# Editing a minibinder against a bacterial deaminase

A leucine sits on a surface helix of the target, an oily side chain among aspartates, arginines and a histidine. The target is a bacterial CMP/dCMP-type deaminase domain-containing protein, possibly shown here as a single domain.

Target sequence: MATGMKEKWIQLALRLAEATAPTSTDRYHKVGCAILRQEGSVCGIGFNGQPPGVDLTDDEALHRDFRRRLTTHAESNALAFCKPGEPYLLAVTLPPCDRCLVDAVRYGVKIIVCRPSPEPDTHPVPHELAKRLKVEIRVIERD

The starting design, an 89-residue minibinder: SDEKLYEAIEELMKKDLEKMSLEDLIDALLELKSYSAKSENPEQRKLAKKMSKLIKRYAKLYRAGRVEEIPRQEIINMLREVIEVKENQ

A model of the two together, with the target as the first chain:
């Protein structure tokens, strides 16, 4: 089993995650995710957002708690295209939450790369949980 | 009763509106609009109608992906009007 991931695949995954993020309908944090197999092929791409076709009142569309209940995470949306065991590298434009981290590990992800949050107190990197789950997590600054 | 409205206003008065995030300002606007619409004070109900018009415009901007165009100062001024009406009673 290969023990790592070539740098070119890490950069490709981050570029794909960055490319999909602007398509997000989320106004506050547009998040993109790309998932690669170990050999570097893409198995999933996603961004956060609401399911299509949800009819919201004006109040509901602006309401923070309601919006967040309807918002699916970029990682979850990208994983939906993958078969369990296919994922190896997950690139995401914001640190993953605990739930997304656990789901990624269940699919076989071994390496997570993410961009730093502009609000690190609000979006901490889950280093302790990643350590317990034996998944590598790296924060990679933008150039 | 106006109890919830006044509680919400008092909590808002503890904050520096100029330092609140856009998301926090919008939450406050939504909360005050809801309570002001049911107020026993007709001036508060009048302000609720003004807040509803602002909310309609902001929702349109939000759906269009143009959230950066939502004017923070307009929200702040509206919240201050609600506070002022309560203080003048």
């Amino acid at each position: 089993m290969a023990t790592g991931m070539k740098e070119k695949w890490i950069q490709l995954a981050l570029r794909l995650a960055e490319a999909t993020a602007p398509t997000s309908t989320d106004r506050y944090h547009k998040v993109g995710c790309a998932i690669l197999r170990q050999e570097g092929s893409v198995c999933g791409i996603g961004f956060n957002g609401q399911p299509p076709g949800v009819d919201l009142t004006d109040d509901e569309a602006l309401h923070r708690d309601f919006r967040r209940r309807l918002t699916t995470h970029a990682e979850s949306n990208a994983l939906a295209f993958c078969k369990p065991g296919e994922p190896y590298l997950l690139a995401v434009t914001l640190p993953p939450c605990d739930r997304c981290l656990v789901d990624a590990v269940r699919y076989g992800v071994k390496i997570i790369v993410c961009r730093p949050s502009p609000e690190p107190d609000t979006h901490p990197v889950p280093h302790e949980l990643a350590k317990r789950l034996k998944v590598e997590i790296r924060v990679i600054e933008r150039d | 009763s106006d109890e919830k409205l006044y509680e919400a206003i008092e909590e808002l008065m503890k904050k520096d509106l100029e330092k609140m995030s856009l998301e926090d300002l919008i939450d406050a606007l939504l909360e005050l609009k809801s309570y002001s619409a049911k107020s026993e004070n007709p001036e508060q109900r009048k302000l609720a109608k003004k807040m509803s018009k602002l909310i309609k415009r902001y929702a349109k901007l939000y759906r269009a992906g143009r959230v950066e165009e939502i004017p923070r100062q307009e929200i702040i001024n509206m919240l201050r009007e609600v506070i002022e009406v309560k203080e003048n009673q």

All structures and binding effects described here are computed predictions, not experimental findings.

At the start, binder helix 2 lies along target Asp59, Leu62, His63 and Arg64. Binder helix 3 meets target Asp58 and Leu62 and reaches the target loop carrying Arg27 and Tyr28. Edits always refer to the binder, and each candidate is made from, and compared with, the best design so far.

## p.Leu22Phe

What does a larger, aromatic side chain do at position 22 of helix 2?

Prediction: The score is essentially unchanged. Neither leucine nor phenylalanine keeps a lasting contact with the target, so the ring seems to have little to offer. Leucine stays.

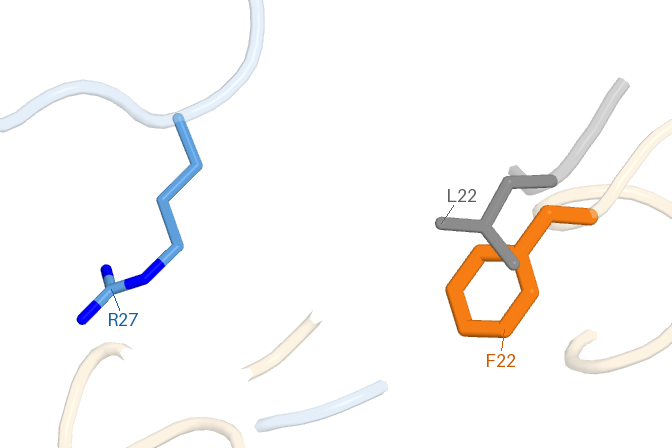
Edit p.Leu22Phe, with the old side chain in gray, the new one in orange and target Arg27 in blue. Here and below, any dashes link polar atoms that lie close in one sampled model; the text counts only contacts that most of the models share.

## p.Leu30Val

What if leucine 30 in helix 2 is shortened to valine?

Prediction: This candidate is superior by the score, and the edit is carried forward. Leucine rests against target Asp59, Leu62 and His63, while valine trades Leu62 for Phe66. Binder Asp27 gains a hydrogen bond to the backbone of target Arg64, and binder Glu31 gains one to target His63, although binder Glu23 loses salt bridges to target Arg67 and Arg68. The smaller side chain may let the helix settle more snugly.

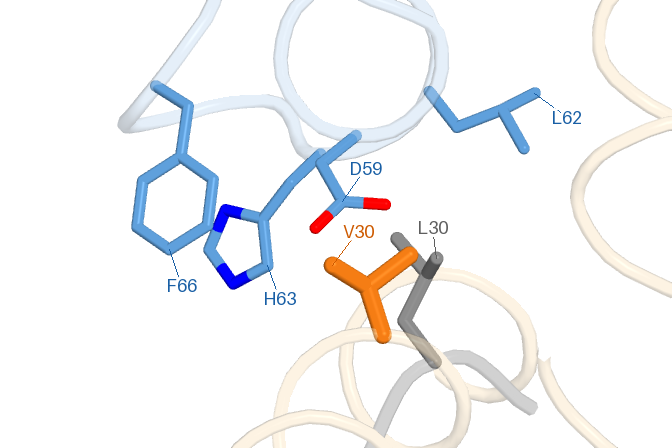
Edit p.Leu30Val with target Asp59, Leu62, His63 and Phe66.

## p.Gly65Asp

How does aspartate fare in place of glycine in the loop after helix 3?

Prediction: The designs score about alike, so glycine remains. Aspartate turns a glancing contact with target Arg27 into a fuller one, but the opposite charges form no salt bridge.

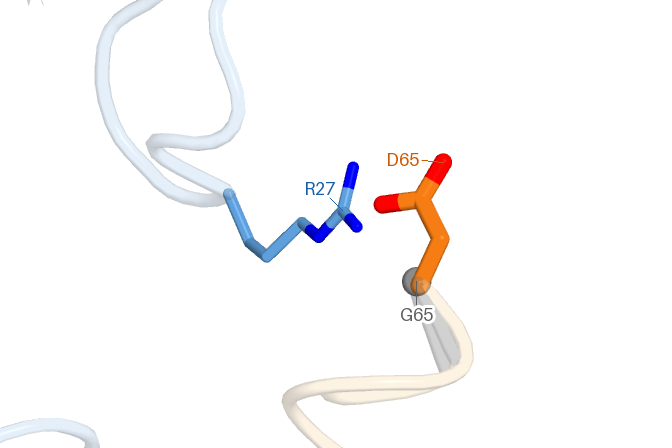
Edit p.Gly65Asp beside target Arg27.

## p.Ala59Arg + p.Tyr62Glu

What happens when helix 3 takes on a positive and a negative charge?

Prediction: The pair is predicted to impair binding severely and is dropped. Before the edits, binder Ala59 touches target Asp58 and Leu62, while binder Tyr62 lies against target Arg27, Tyr28, Ala61 and Leu62. Afterwards the binder cannot be placed reliably. Burying charges against partly nonpolar surface may be costly, but neither edit can be blamed alone.

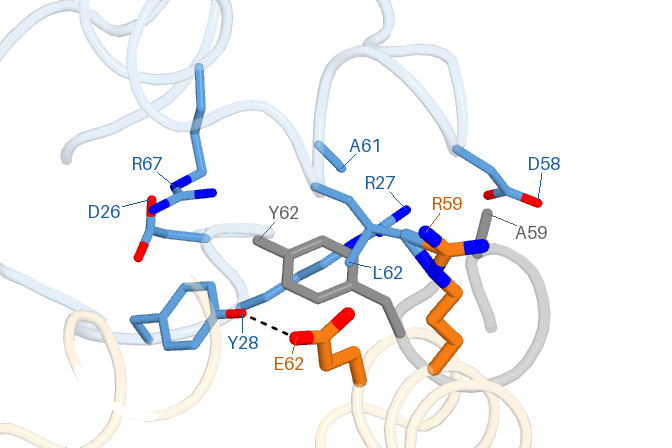
Edits p.Ala59Arg + p.Tyr62Glu with target Arg27, Tyr28, Asp58 and Leu62.

## p.Ile26Phe

How does phenylalanine compare with isoleucine at position 26 of helix 2?

Prediction: By the score it is far inferior, and isoleucine stays. Isoleucine leans on target Leu62, whereas the variant has no dependable binding arrangement. The rigid ring is probably too bulky for this space.

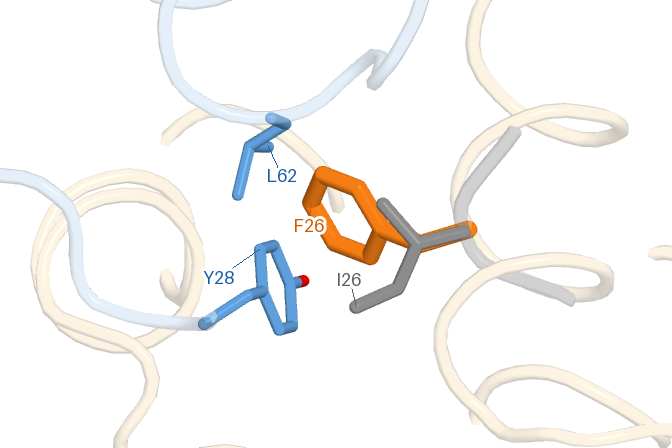
Edit p.Ile26Phe, laid onto the earlier design's pose, with target Tyr28 and Leu62.

## p.Lys33His

What follows from exchanging lysine 33 of helix 2 for histidine?

Prediction: The exchange is predicted to impair binding, so lysine is retained. Lysine forms a salt bridge with target Asp59, which histidine only grazes. Shorter and mostly neutral, histidine presumably lacks the reach and charge for that pairing.

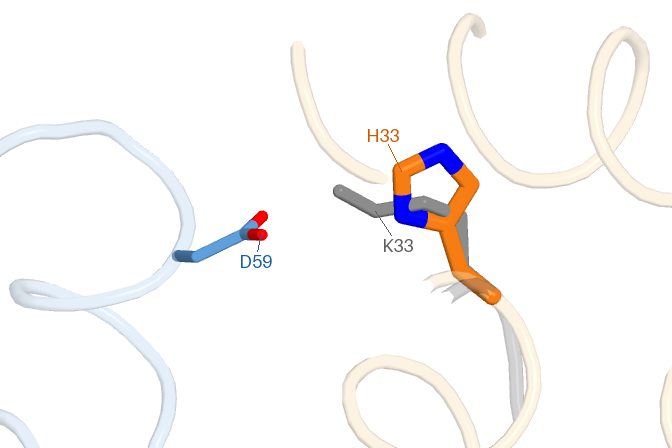
Edit p.Lys33His beside target Asp59.

## p.Glu31Trp + p.Val67Leu

What do larger hydrophobic side chains do in helix 2 and the loop after helix 3?

Prediction: The score hardly moves, and neither edit is kept. Tryptophan touches target His63 as glutamate does, but without the hydrogen bond. Leucine, like valine, sits against target Tyr28. The added bulk finds no new partner.

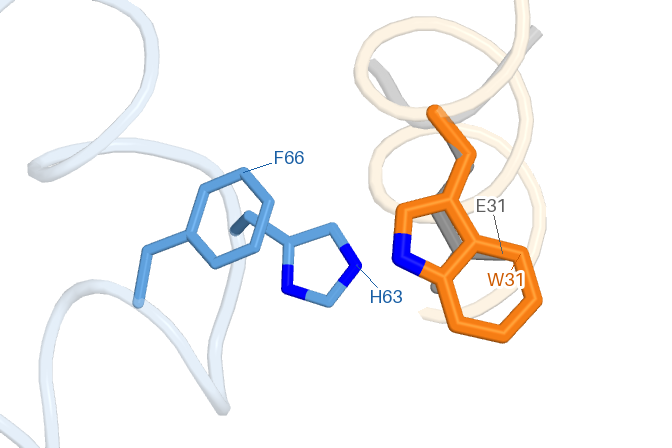
Edit p.Glu31Trp with target His63 and Phe66.

## p.Asp24Ala + p.Val30Tyr

What if helix 2 loses an acid and gains an aromatic ring?

Prediction: This candidate is greatly inferior by the score and is discarded. Alanine cannot make the salt bridge that binder Asp24 forms with target Arg64, and tyrosine may crowd the spot where valine meets target Asp59, His63 and Phe66. No trustworthy complex emerges, and either edit could be responsible.

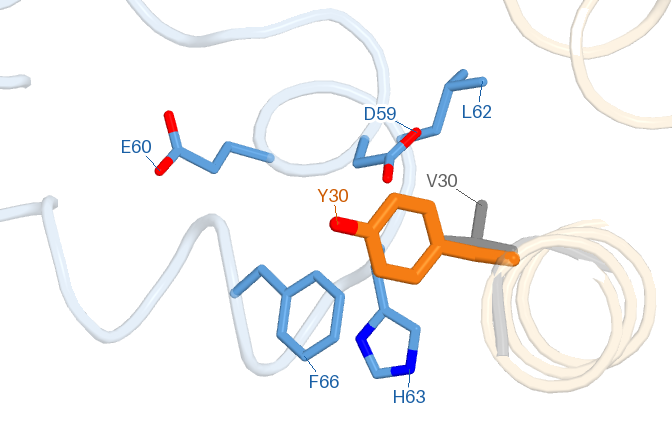
Edit p.Val30Tyr, laid onto the earlier design's pose, with target Asp59, His63 and Phe66.

## p.Ser1Gly

Does it matter whether the binder begins with serine or glycine?

Prediction: Predicted binding stays about level, and serine remains. Neither residue holds a contact with the target. Binder Tyr62 picks up a hydrogen bond to target Arg67, with no evident benefit.

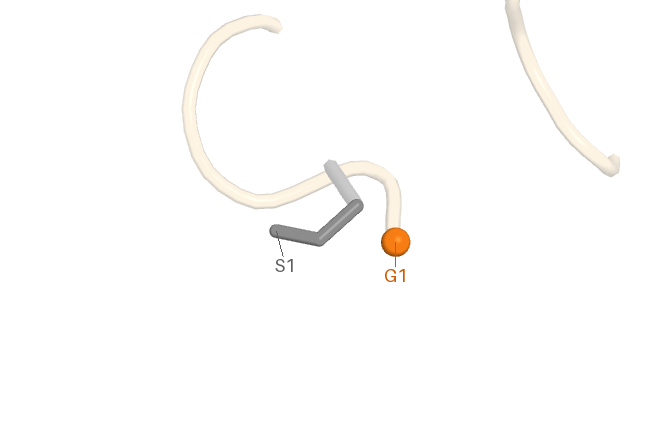
Edit p.Ser1Gly, with no target residue close enough to draw.

## p.Tyr62Asp

How does a small acid compare with the tyrosine at position 62 of helix 3?

Prediction: Aspartate is inferior by the score, so tyrosine stays. The acid gains a salt bridge with target Arg27, but gives up the hydrogen bond to that residue's backbone and the contacts with target Tyr28 and Ala61. A charge pair apparently cannot replace the broad surface and hydroxyl of tyrosine.

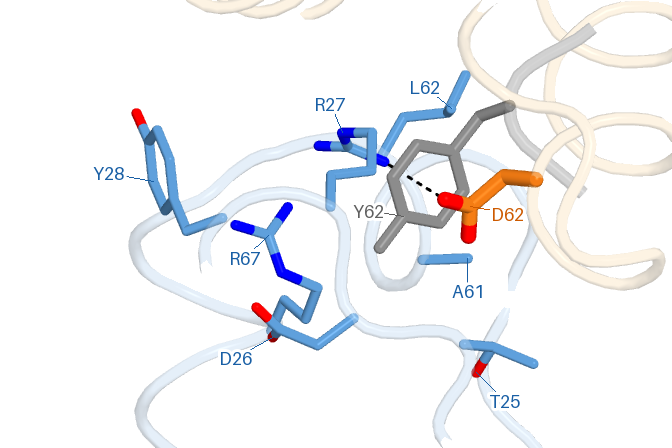
Edit p.Tyr62Asp with target Arg27, Tyr28, Ala61 and Leu62.

## p.Asp27Ser + p.Ser34Ile

What comes of serine at position 27 and isoleucine two turns further along helix 2?

Prediction: Together they are predicted to improve binding, and both are carried forward. Binder Ser27 loses the salt bridge to target Arg64 but keeps the hydrogen bond to its backbone and the contact with target His63. At position 34, serine merely brushes target Asp59, whereas isoleucine meets target Phe66. That nonpolar pairing is a plausible gain, though the effects of the two edits cannot be separated.

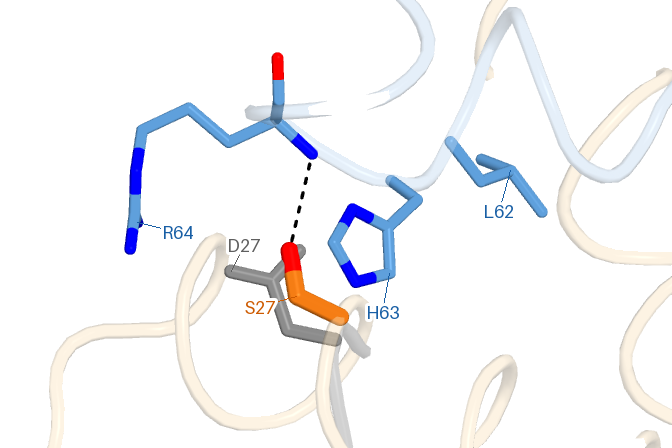
Edit p.Asp27Ser with target Leu62, His63 and Arg64.

## p.Glu23Arg

What does reversing the charge at position 23 of helix 2 do?

Prediction: It makes no clear difference to the score, and glutamate stays. Arginine loses the salt bridge to target Arg67 and brings a like charge near target Arg64. Both side chains lie against target Tyr28 and Arg64, which may matter more here than charge.

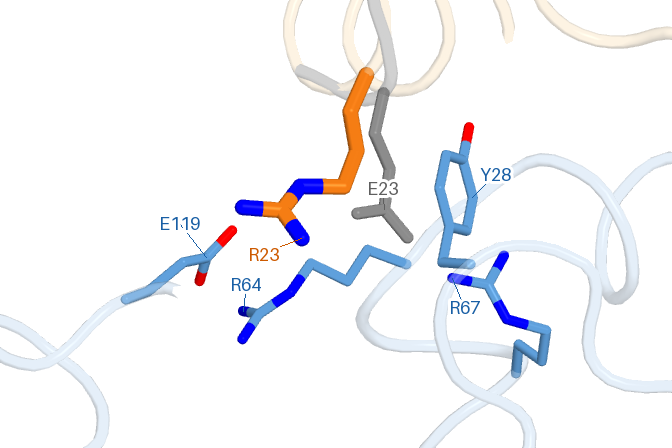
Edit p.Glu23Arg with target Tyr28, Arg64 and Arg67.

## p.Glu23Ala + p.Tyr62Thr

What if one side chain is shortened on each interface helix?

Prediction: A large loss of binding is predicted, and the pair is dropped. Binder Ala23 keeps target Tyr28 but loses Arg64 and Arg67. Binder Thr62 touches only target Leu62, with no hydrogen bonds to target Arg27. A looser hold on the target loop may contribute, though neither edit is isolated.

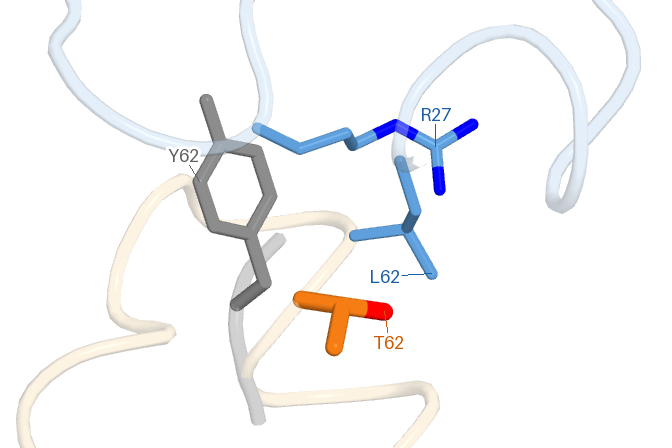
Edit p.Tyr62Thr, with the old binder laid onto the new pose, beside target Arg27 and Leu62.

## p.Ile26Ser

How does a small polar residue fare at position 26 of helix 2?

Prediction: Serine is superior by the score and joins the best design so far. It still touches target Leu62 and adds a hydrogen bond to that residue's backbone. Binder Val30 now reaches the same leucine, while binder Tyr62 lets go of it. Given the phenylalanine result, this looks like a tight spot suited to a small hydrogen-bonding side chain.

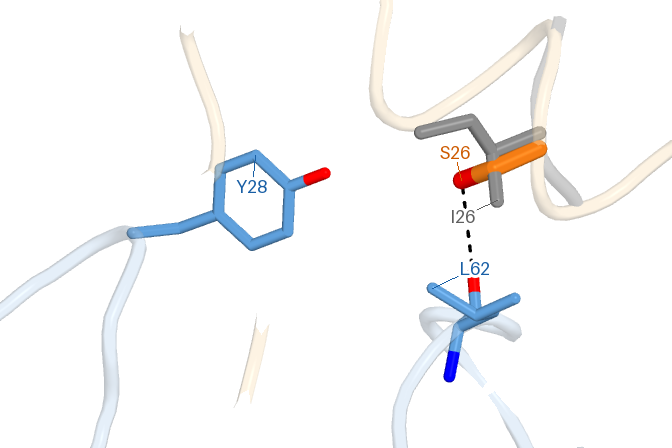
Edit p.Ile26Ser with target Tyr28 and Leu62.

## p.Ser27Tyr

What happens when serine 27 in helix 2 becomes tyrosine?

Prediction: The edit is predicted to impair binding and is not kept. Tyrosine touches target His63, Arg64 and Asp65 and hydrogen-bonds to Asp65. However, the hydrogen bond to the backbone of target Arg64 disappears, as does that from binder Ser26 to target Leu62. Those backbone bonds seem worth more than the added surface.

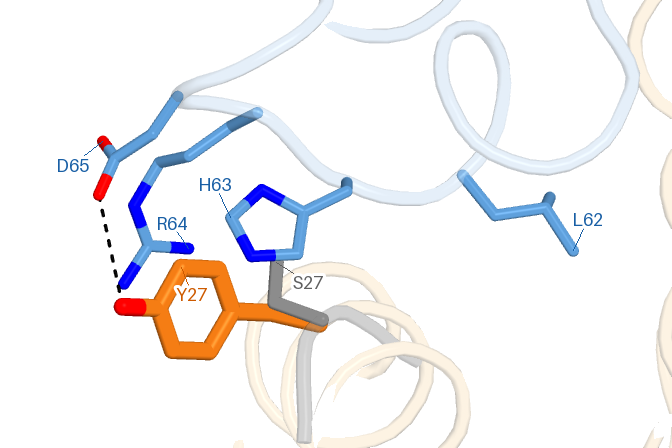
Edit p.Ser27Tyr with target Leu62, His63, Arg64 and Asp65.

## p.Val30Tyr

What does tyrosine at position 30 of helix 2 do on its own?

Prediction: The candidate is far inferior by the score, so valine remains. Valine nestles among target Asp59, Leu62, His63 and Phe66, while the tyrosine variant finds no reliable placement, probably through crowding. This edit alone could thus account for the earlier result with p.Asp24Ala.

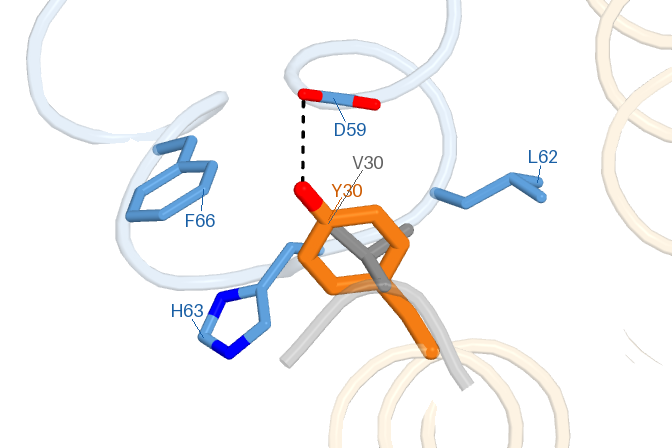
Edit p.Val30Tyr with target Asp59, Leu62, His63 and Phe66.

## p.Ile34Leu

Does side-chain branching matter at position 34 of helix 2?

Prediction: The two isomers are comparable by the score, and isoleucine stays. Each rests on target Phe66, suggesting that this nonpolar contact tolerates either shape.

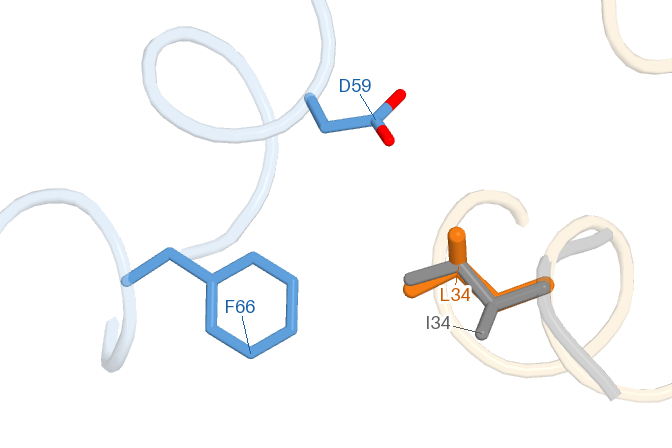
Edit p.Ile34Leu with target Asp59 and Phe66.

## p.Ser26Ala + p.Tyr62Thr

What results from alanine at position 26 of helix 2 with threonine at position 62 of helix 3?

Prediction: The combination is predicted to impair binding greatly and is discarded. Alanine still touches target Leu62 but has no hydroxyl to bond with its backbone. Binder Thr62 keeps a hydrogen bond from its own backbone to target Arg27, yet loses target Tyr28, Ala61 and Arg67. Both losses may count, in unknown shares.

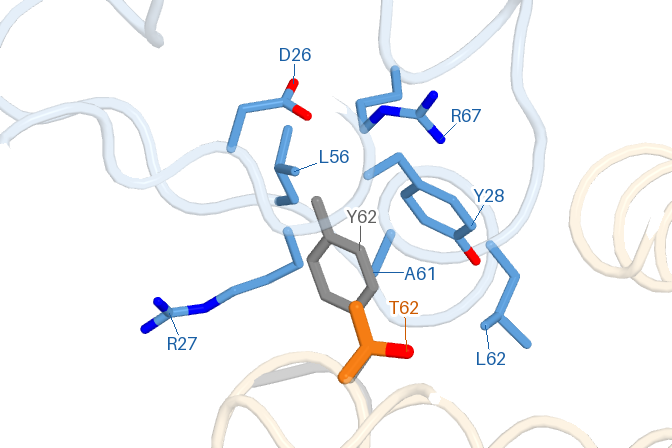
Edit p.Tyr62Thr with target Arg27, Tyr28, Ala61 and Arg67.

## p.Ile26Ser + p.Asp27Ser + p.Leu30Val + p.Ser34Ile

The best design overall carries these four edits, all in helix 2. It is far superior to the start by the score, and its interface is predicted with confidence.

Final sequence: SDEKLYEAIEELMKKDLEKMSLEDLSSALVELKIYSAKSENPEQRKLAKKMSKLIKRYAKLYRAGRVEEIPRQEIINMLREVIEVKENQ

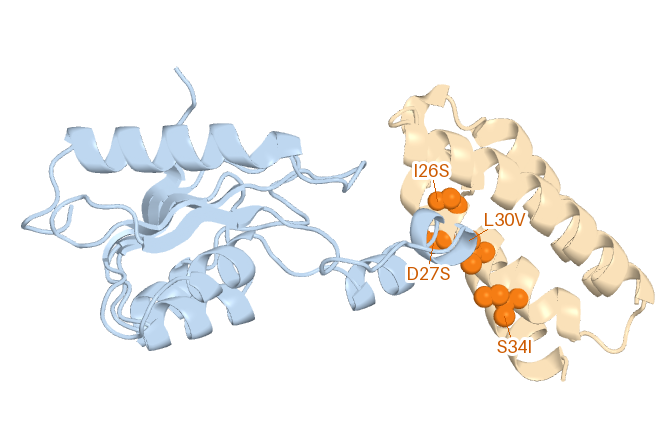
The whole final complex, with the target in pale blue, the binder in pale orange and side chains that differ from the start as orange spheres.

## What this target wants from a binder

On binder helix 2, the predictions favor small side chains in the middle of the interface. Serines at 26 and 27 hydrogen-bond to the target backbone at Leu62 and Arg64, and valine at 30 fits among target Asp59, Leu62, His63 and Phe66. Further along, they favor lysine at 33 to pair with target Asp59, and accept isoleucine or leucine at 34 against target Phe66.

On binder helix 3, they favor tyrosine at 62, spanning target Arg27, Tyr28 and Ala61. Binder Ile55 and Tyr58 cover target Leu62, and binder Arg63 pairs with target Asp58, though no edit tests these three.

The predictions argue against aromatic bulk at binder positions 26, 27 and 30, histidine at 33, and trading the ring at 62 for a smaller polar or acidic group. The edits at binder positions 1, 22, 31, 65 and 67, like the charge reversal at 23, leave predicted binding about where it was.